Substitutions in a minibinder against a pentapeptide repeat protein

The target, a pentapeptide repeat-containing protein from Aerosakkonema funiforme, possibly one domain of it: MEALSYGEAGFDVLIRALDDPVPQVRDTACLLLQSRIAKITVLKKGVGIWNKWRASTIRLEGINVDLSSVNLSEFDLSGFNLSNANLIGANLSGANLSGANLSGANLSEANLTDADLTNANLTAACLWKAELYGAKLRQGTVLQQTTMPDGKVI

The starting binder, 89 residues long: MEENKEKISKKEFEEEMKLIGSLLRRLFGDDEDDEEKKEFFFEALKEMAEEIANFFRKNSRDGEADEDEVGEFIMEALGDFVRKLRERQ

This is the structural model for those sequences.
């Protein structure tokens, strides 16, 4: 058996299981992708797979999207559902977050230097002490109930 | 696009394994009435955990391992577990 040569196959099994007709299989796959290492792997596969996992999480309690201190500089995160994610101290410098859903996300102390937040949803997000130099925050960006870097809530 | 080249320490790895174990206990510990099925999945979980732990030990240096390599192995092991779960259905 050449199972180790199928590392991508294991990932494919988990992603397909998110749509399995058997609820136990679906819930198992959804919960197992919550592990920190699995989340990073899913994120690197792109918006489609990430958002598929996020959609599957609505059926489960206790899902934790912890991306604190992760280096995501210059990543293409356009359209990602990052709602309620823990992004404390994450490096998002130069990242493309256009159209991303960051509602309720904790971006305290995150580096958003030169990030593209055009059309991003930052409703109820926390940017306390985040670095925003050069970030695009104007076109279509939703800033409602958002904690700004100086602590002021808009 | 640059990949994340983070390392994972032995302590972080152990916390990850505890998280995986706790998630699986939630799925099989409280609501499963079929004792034979429960035993099957707990034995499969133990085997998976041993395989992942052995991989980490063999591939760590100074108590740290490459996060991408450990992640790839964990994803394969989790996939095998889900395959066993699917076959049992």
């Amino acid at each position: 058996m050449e199972a180790l040569s199928y590392g991508e196959a294991g990932f494919d099994v988990l992603i397909r299981a998110l749509d399995d007709p058997v609820p136990q299989v679906r819930d198992t796959a959804c919960l197992l992708l919550q592990s920190r290492i699995a989340k990073i792997t899913v994120l690197k596969k792109g918006v489609g797979i990430w958002n598929k996992w996020r959609a599957s999480t609505i059926r489960l309690e206790g899902i934790n999207v912890d991306l604190s201190s992760v280096n995501l500089s210059e990543f293409d995160l356009s359209g990602f559902n990052l709602s309620n994610a823990n992004l404390i101290g994450a490096n998002l410098s130069g990242a493309n977050l256009s159209g991303a859903n960051l509602s309720g996300a904790n971006l305290s102390e995150a580096n958003l230097t030169d990030a593209d937040l055009t059309n991003a949803n930052l409703t109820a997000a926390c940017l306390w002490k985040a670095e925003l130099y050069g970030a695009k925050l104007r076109q279509g960006t939703v800033l409602q109930q958002t904690t700004m870097p100086d602590g002021k809530v808009i | 696009m640059e990949e994340n080249k983070e390392k994972i320490s032995k302590k972080e790895f152990e916390e990850e394994m505890k998280l995986i174990g706790s998630l699986l206990r939630r799925l099989f510990g409280d609501d499963e009435d079929d004792e034979e099925k429960k035993e099957f999945f707990f034995e499969a979980l133990k085997e998976m955990a041993e395989e992942i732990a052995n991989f980490f030990r063999k591939n760590s240096r100074d108590g740290e391992a490459d996060e991408d390599e450990v992640g790839e192995f964990i994803m394969e092991a989790l996939g095998d577990f889900v395959r066993k779960l699917r076959e049992r259905q």

The site was a largely helical surface, with greasy target residues such as Phe11, Leu14, Leu32 and Ile37 alongside the polar Asp20, Gln24, Ser35 and Lys44. The binder covered it mainly with its first and third helices. Nothing was tested at the bench, so all structures and binding effects here are computed. Each mutant was a version of the baseline, the best binder so far, and was compared with it.

After Leu85Gln+Arg86Leu, predicted binding moved downward. On the third helix, Leu85 had rested against the target's Gln24, Val25 and Thr28, while Arg86 formed a salt bridge with its Asp20. The mutant could not be placed reliably. It made a greasy contact polar and removed a charge partner, and either could have been responsible.

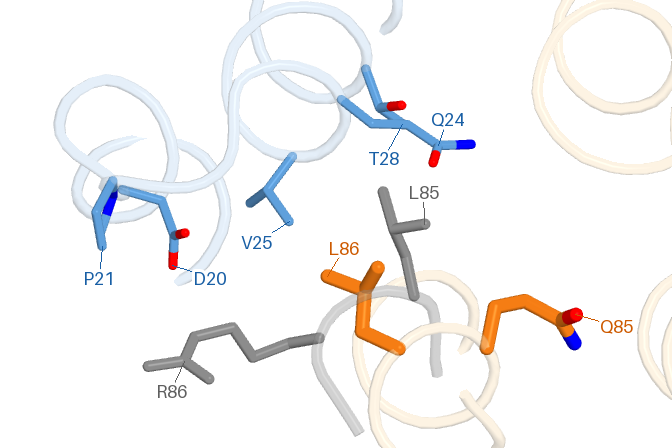
Leu85Gln+Arg86Leu near target Asp20, Gln24, Val25 and Thr28, with old side chains gray, new ones orange and target residues blue. The close-ups each come from a single predicted structure, whose polar contacts are dashed; a bond that most other predictions lack is treated as absent in the text.

Owing to Glu72Met+Met75Leu, the modelled complex strengthened, and this became the baseline. Also on the third helix, Met72 settled against the target's Gly7, which glutamate had only grazed. Leu75 kept target Phe11, Ala38 and Thr41 but gave up Leu14 and Leu33, while binder Phe73 and Glu76 picked up target Tyr6. Methionine may have suited this spot better than a charge, though neither substitution was tried alone.

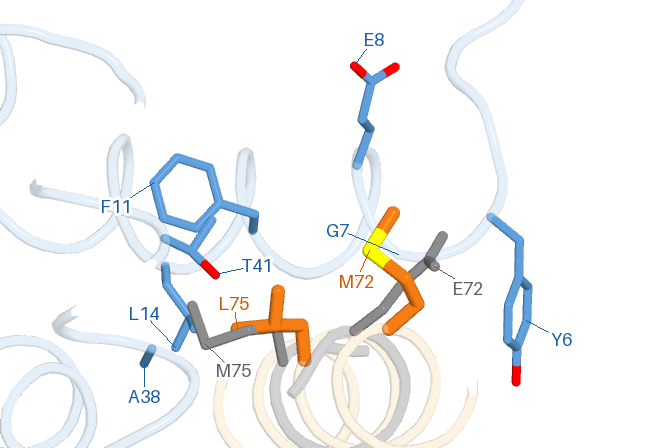
Glu72Met+Met75Leu with target Tyr6, Gly7, Phe11, Ala38 and Thr41.

Leu78Ile+Arg86Lys was flagged for a large predicted loss of affinity, with no dependable binding arrangement. Leu78 had nestled against the target's Leu14 and Leu32. Isoleucine branches closer to the backbone and might have fitted poorly there, but the lysine facing target Asp20 was also a suspect.

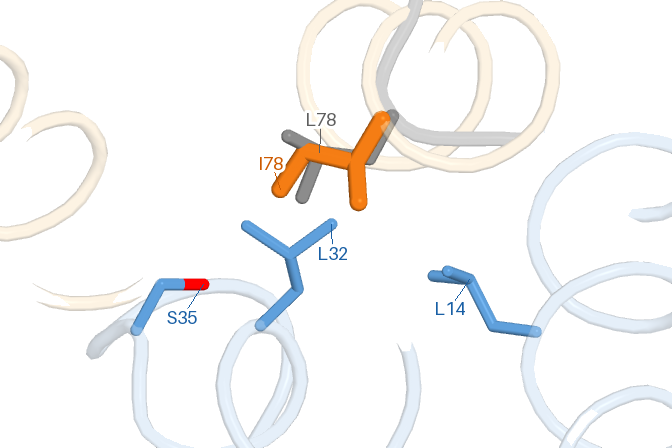
Leu78Ile, laid onto the earlier design's pose, with target Leu14, Leu32 and Ser35.

With Glu16Gln+Phe81Trp in place, the binder was predicted to fall far below the baseline, and its position became uncertain. Glu16, on the first helix, had hydrogen-bonded to the backbone of target Arg36 and Ile37, and Phe81 had leaned on target Thr28. A neutral amide accepts such bonds more weakly than a carboxylate, and tryptophan needs extra room, so both were plausible causes.

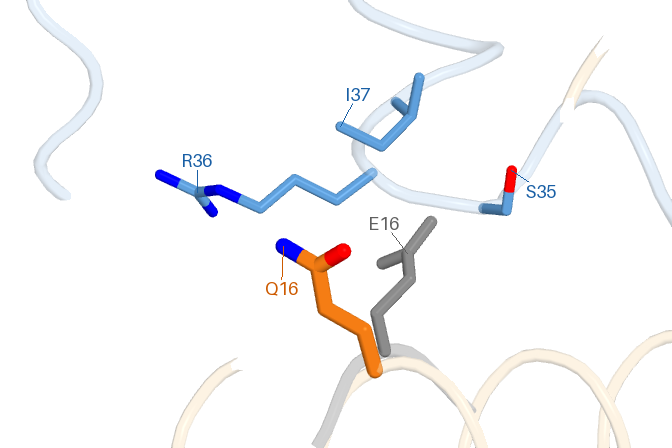
Glu16Gln, laid onto the earlier design's pose, with target Ser35, Arg36 and Ile37.

After Ile20Gln, computed binding declined, and no clear placement emerged. Ile20, on the first helix, had lain against the target's Ser35. This lone substitution suggested that the position preferred nonpolar bulk, even opposite a polar residue.

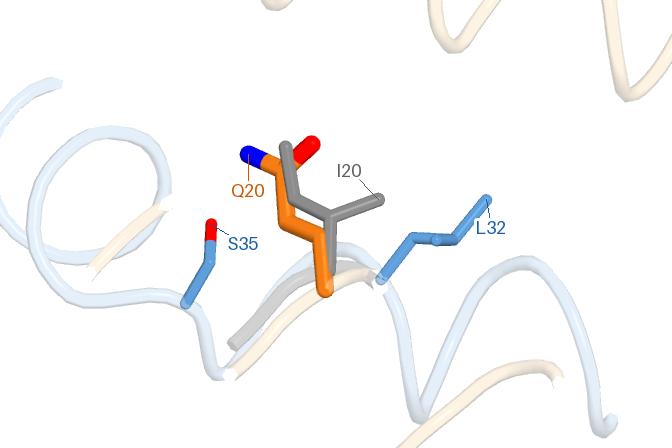
Ile20Gln with target Leu32 and Ser35.

With Glu16Leu+Ile20Lys+Leu27Ile+Phe81Met, the predicted complex weakened greatly and had no trustworthy geometry. Leucine could not supply Glu16's hydrogen bonds, and lysine put a charge where Ile20 had met target Ser35. The side chains covering target Thr28 and Leu31 changed too, so the blame could not be apportioned.

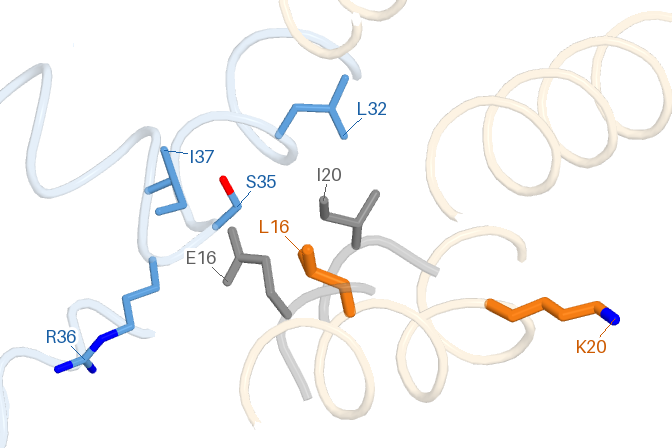
Glu16Leu+Ile20Lys, laid onto the earlier design's pose, with target Leu32, Ser35, Arg36 and Ile37.

Gly79Ser signalled a steep drop in predicted affinity and left the docking unresolved. Gly79, on the third helix, had just brushed the target's Gly10, Val13 and Leu14. Its lack of a side chain probably let the helices approach closely, leaving no room even for serine.

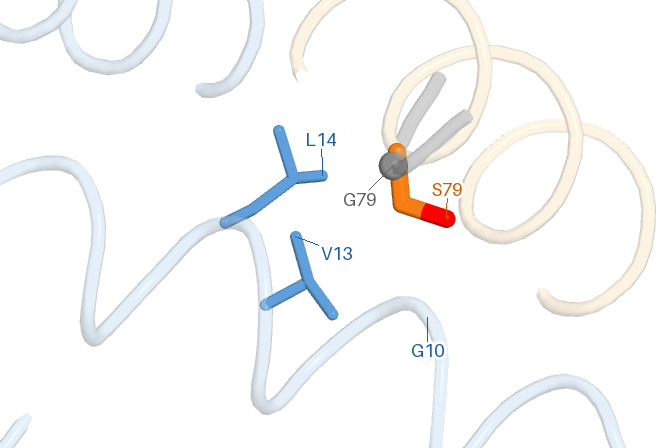
Gly79Ser with target Gly10, Val13 and Leu14.

Carrying Glu2Lys+Met72Asp+Leu85Ile, the binder appeared in the model to underperform the baseline badly, and could not be positioned with confidence. Glu2 had made no lasting target contact. Likelier causes were the returning negative charge beside target Gly7 or the altered branching against target Val25 and Thr28.

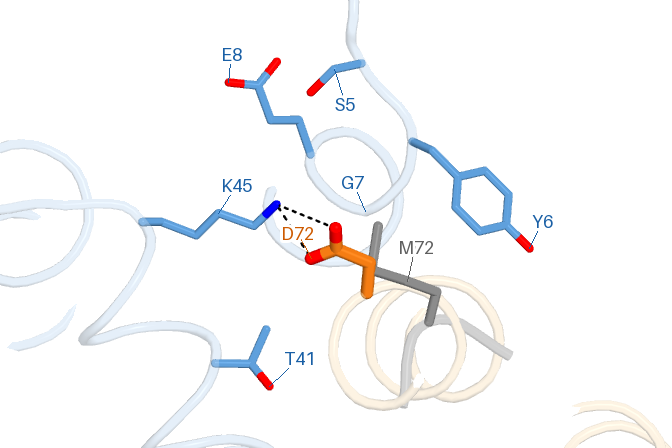
Met72Asp with target Tyr6, Gly7, Glu8, Thr41 and Lys45.

After Glu76Asp, predicted binding rose sharply, giving a new baseline. From the third helix, glutamate had touched target Tyr6 and hydrogen-bonded to the backbone of Gly7 and Gly10. Aspartate, one carbon shorter, bonded to the backbone of target Phe11 instead. Binder Met72 gained target Phe11, Thr41 and Lys45, although binder Phe73 and Val82 lost contacts. The shorter acid seemingly allowed the helix to seat better.

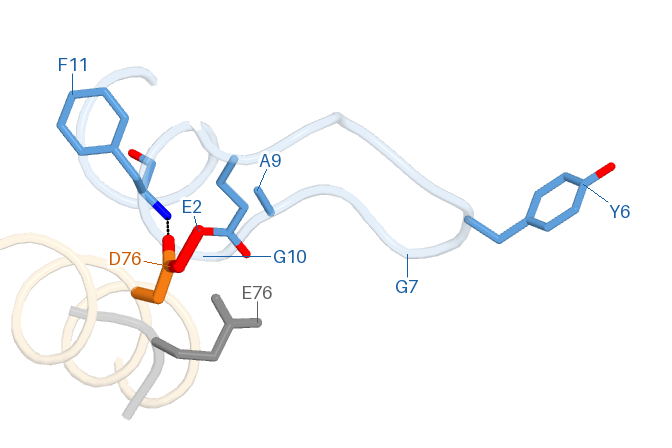
Glu76Asp with target Tyr6, Gly7, Gly10 and Phe11.

Owing to Glu2Asn+Glu3Lys+Leu23Asn+Glu69Asp, the computed complex grew stronger, and all four were carried forward. Asn2, in the binder's N-terminal loop, reached target Lys44 and Phe75 and bonded to the backbone of target Asp76. Binder Asn4 gained bonds to target Lys44 and Asn71. On the first helix, Asn23 replaced leucine's packing on target Gln34 with hydrogen bonds to that residue and the Leu31 backbone. Lys3 and Asp69 made little or no contact. The added polar pairing may have helped, but no substitution was isolated.

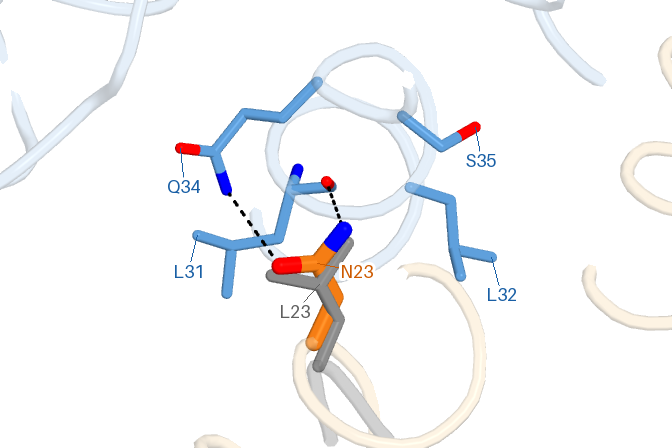
Leu23Asn with target Leu31, Leu32, Gln34 and Ser35.

Glu16Phe+Asn23Lys+Asp80Tyr+Arg83Val drew a warning of much lower predicted affinity, with no credible placement. Phenylalanine could not replace Glu16's bonds along target Ser35 to Ala38, nor valine the bond from Arg83 to the target's Glu8 backbone. Asn23's amide also went, and tyrosine added bulk near target Gly10. Any of these could have contributed.

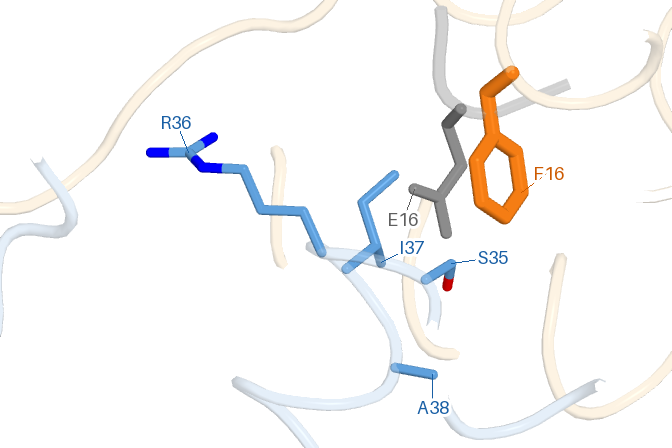
Glu16Phe with target Ser35, Arg36, Ile37 and Ala38.

With Met1Phe in place, the binder was expected roughly to match the baseline, which stayed. Methionine had skimmed target Glu74 and Asp76, and phenylalanine rested on the latter. A ring against an acidic loop presumably offered little.

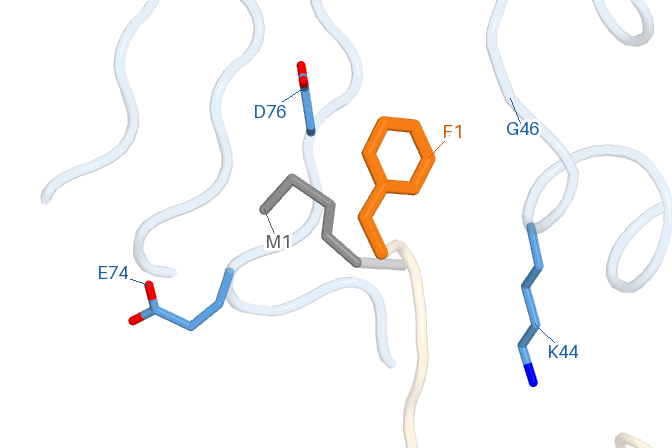
Met1Phe with target Lys44, Glu74 and Asp76.

After Met1Phe+Asp68Glu+Arg86Lys+Gln89His, modelled binding moved far downward. Lys86 still paired with target Asp20, and His89 preserved the contacts with target Val22 and Gln24. However, Glu68 lost aspartate's salt bridge to target Lys44, Phe1 found no stable partner, and binder Asn2 let go of target Lys44 and Phe75. The damage therefore seemed centred on the Lys44 region.

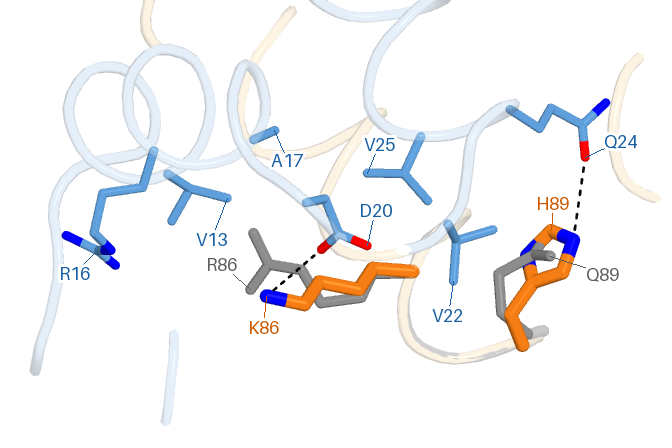
Arg86Lys+Gln89His with target Asp20, Val22, Gln24 and Val25.

With Arg86Lys alone, the predicted complex held about as before, and the baseline was retained. Lysine kept the salt bridge to target Asp20, so either positive side chain apparently served. This shifted suspicion in the earlier mutants toward Leu78Ile and, less clearly, Asp68Glu.

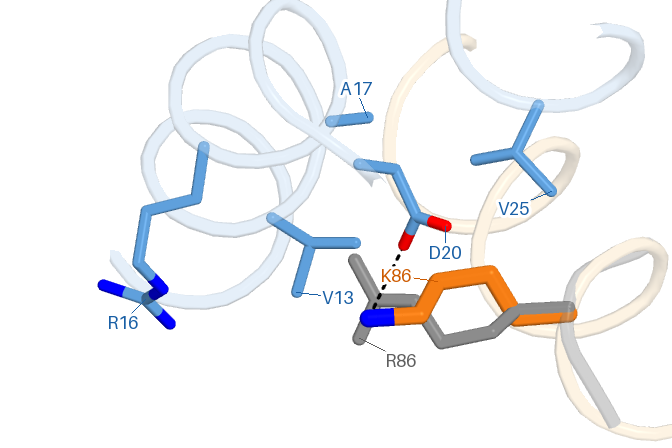
Arg86Lys with target Arg16, Asp20 and Val25.

Asp31Leu+Arg61Lys+Leu78Met registered a predicted affinity gain and became the baseline. Met78 kept target Leu14 and Leu32 and added Ala38, while binder Val82 gained target Ala29. The binder's new Leu31 only grazed target Gln24, and its Lys61 stayed clear. Binder Asn23 and Lys37 lost their hydrogen bonds to the target. Flexible, unbranched methionine may have filled the greasy patch better, though it was never tried alone.

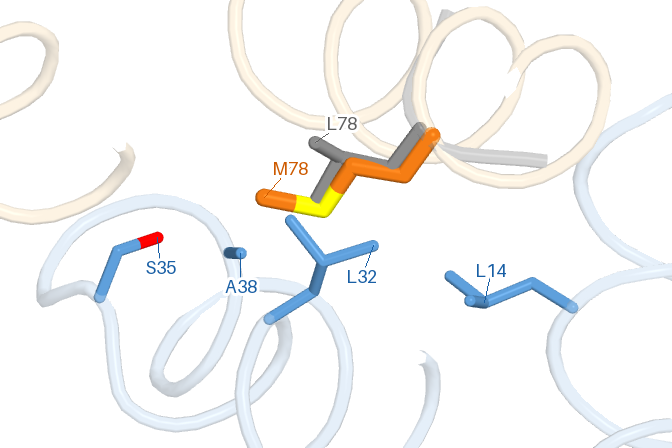
Leu78Met with target Leu14, Leu32, Ser35 and Ala38.

With Glu12Lys in place, the binder was computed to trail the baseline by a wide margin. Glu12, on the first helix, had only brushed target Ile37, and lysine made no lasting contact. Binder Glu16 lost its bond to the target's Ala38 backbone, and binder Leu19 left target Ser35. These modest changes did not explain so large a drop, though the charge reversal may have mattered.

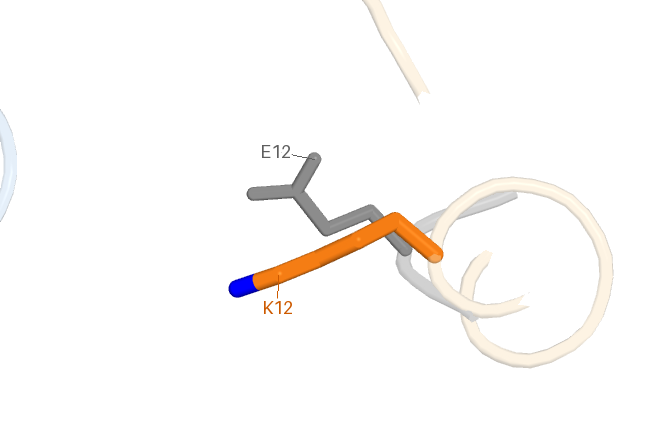
Glu12Lys, with no target residue near enough to be drawn.

The best design combined Glu72Met+Met75Leu, Glu76Asp, Glu2Asn+Glu3Lys+Leu23Asn+Glu69Asp and Asp31Leu+Arg61Lys+Leu78Met. It had a confidently modelled interface and was predicted to bind far better than the start.

Its sequence: MNKNKEKISKKEFEEEMKLIGSNLRRLFGDLEDDEEKKEFFFEALKEMAEEIANFFRKNSKDGEADEDDVGMFILDAMGDFVRKLRERQ

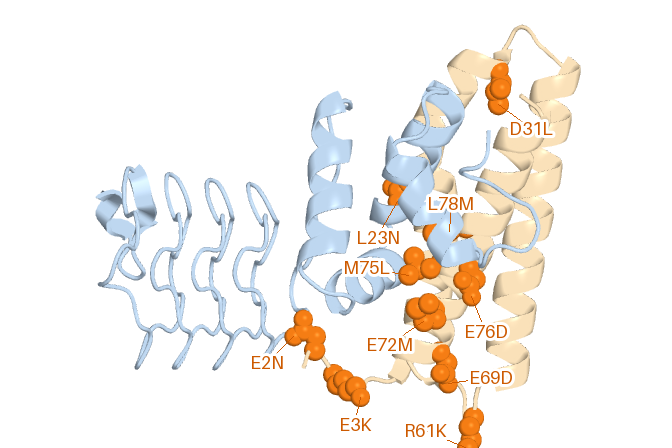
The whole final complex, target pale blue and binder pale orange, with side chains that differ from the start as orange spheres.

Overall, the predictions favored a closely seated third helix, with nonpolar Met72, Leu75 and Met78 covering the target's Phe11, Leu14, Leu32, Ala38 and Thr41. The clearest evidence, from single substitutions, favored the short acid Asp76 at the target's Phe11 backbone and glycine at binder position 79. On the first helix, it favored keeping Ile20 and Glu12.

Around that core, the preferred binder offered a positive charge at position 86 for target Asp20. With weaker support from combined mutants, it kept Glu16 for the target's Ser35 to Ala38 stretch, Asp68 and N-terminal asparagines for target Lys44, and Phe81 and Leu85 over target Thr28. The predictions argued against adding a side chain at binder position 79, a polar residue at 20 or a positive charge at 12, and more tentatively against isoleucine at 78 or a longer acid at 68.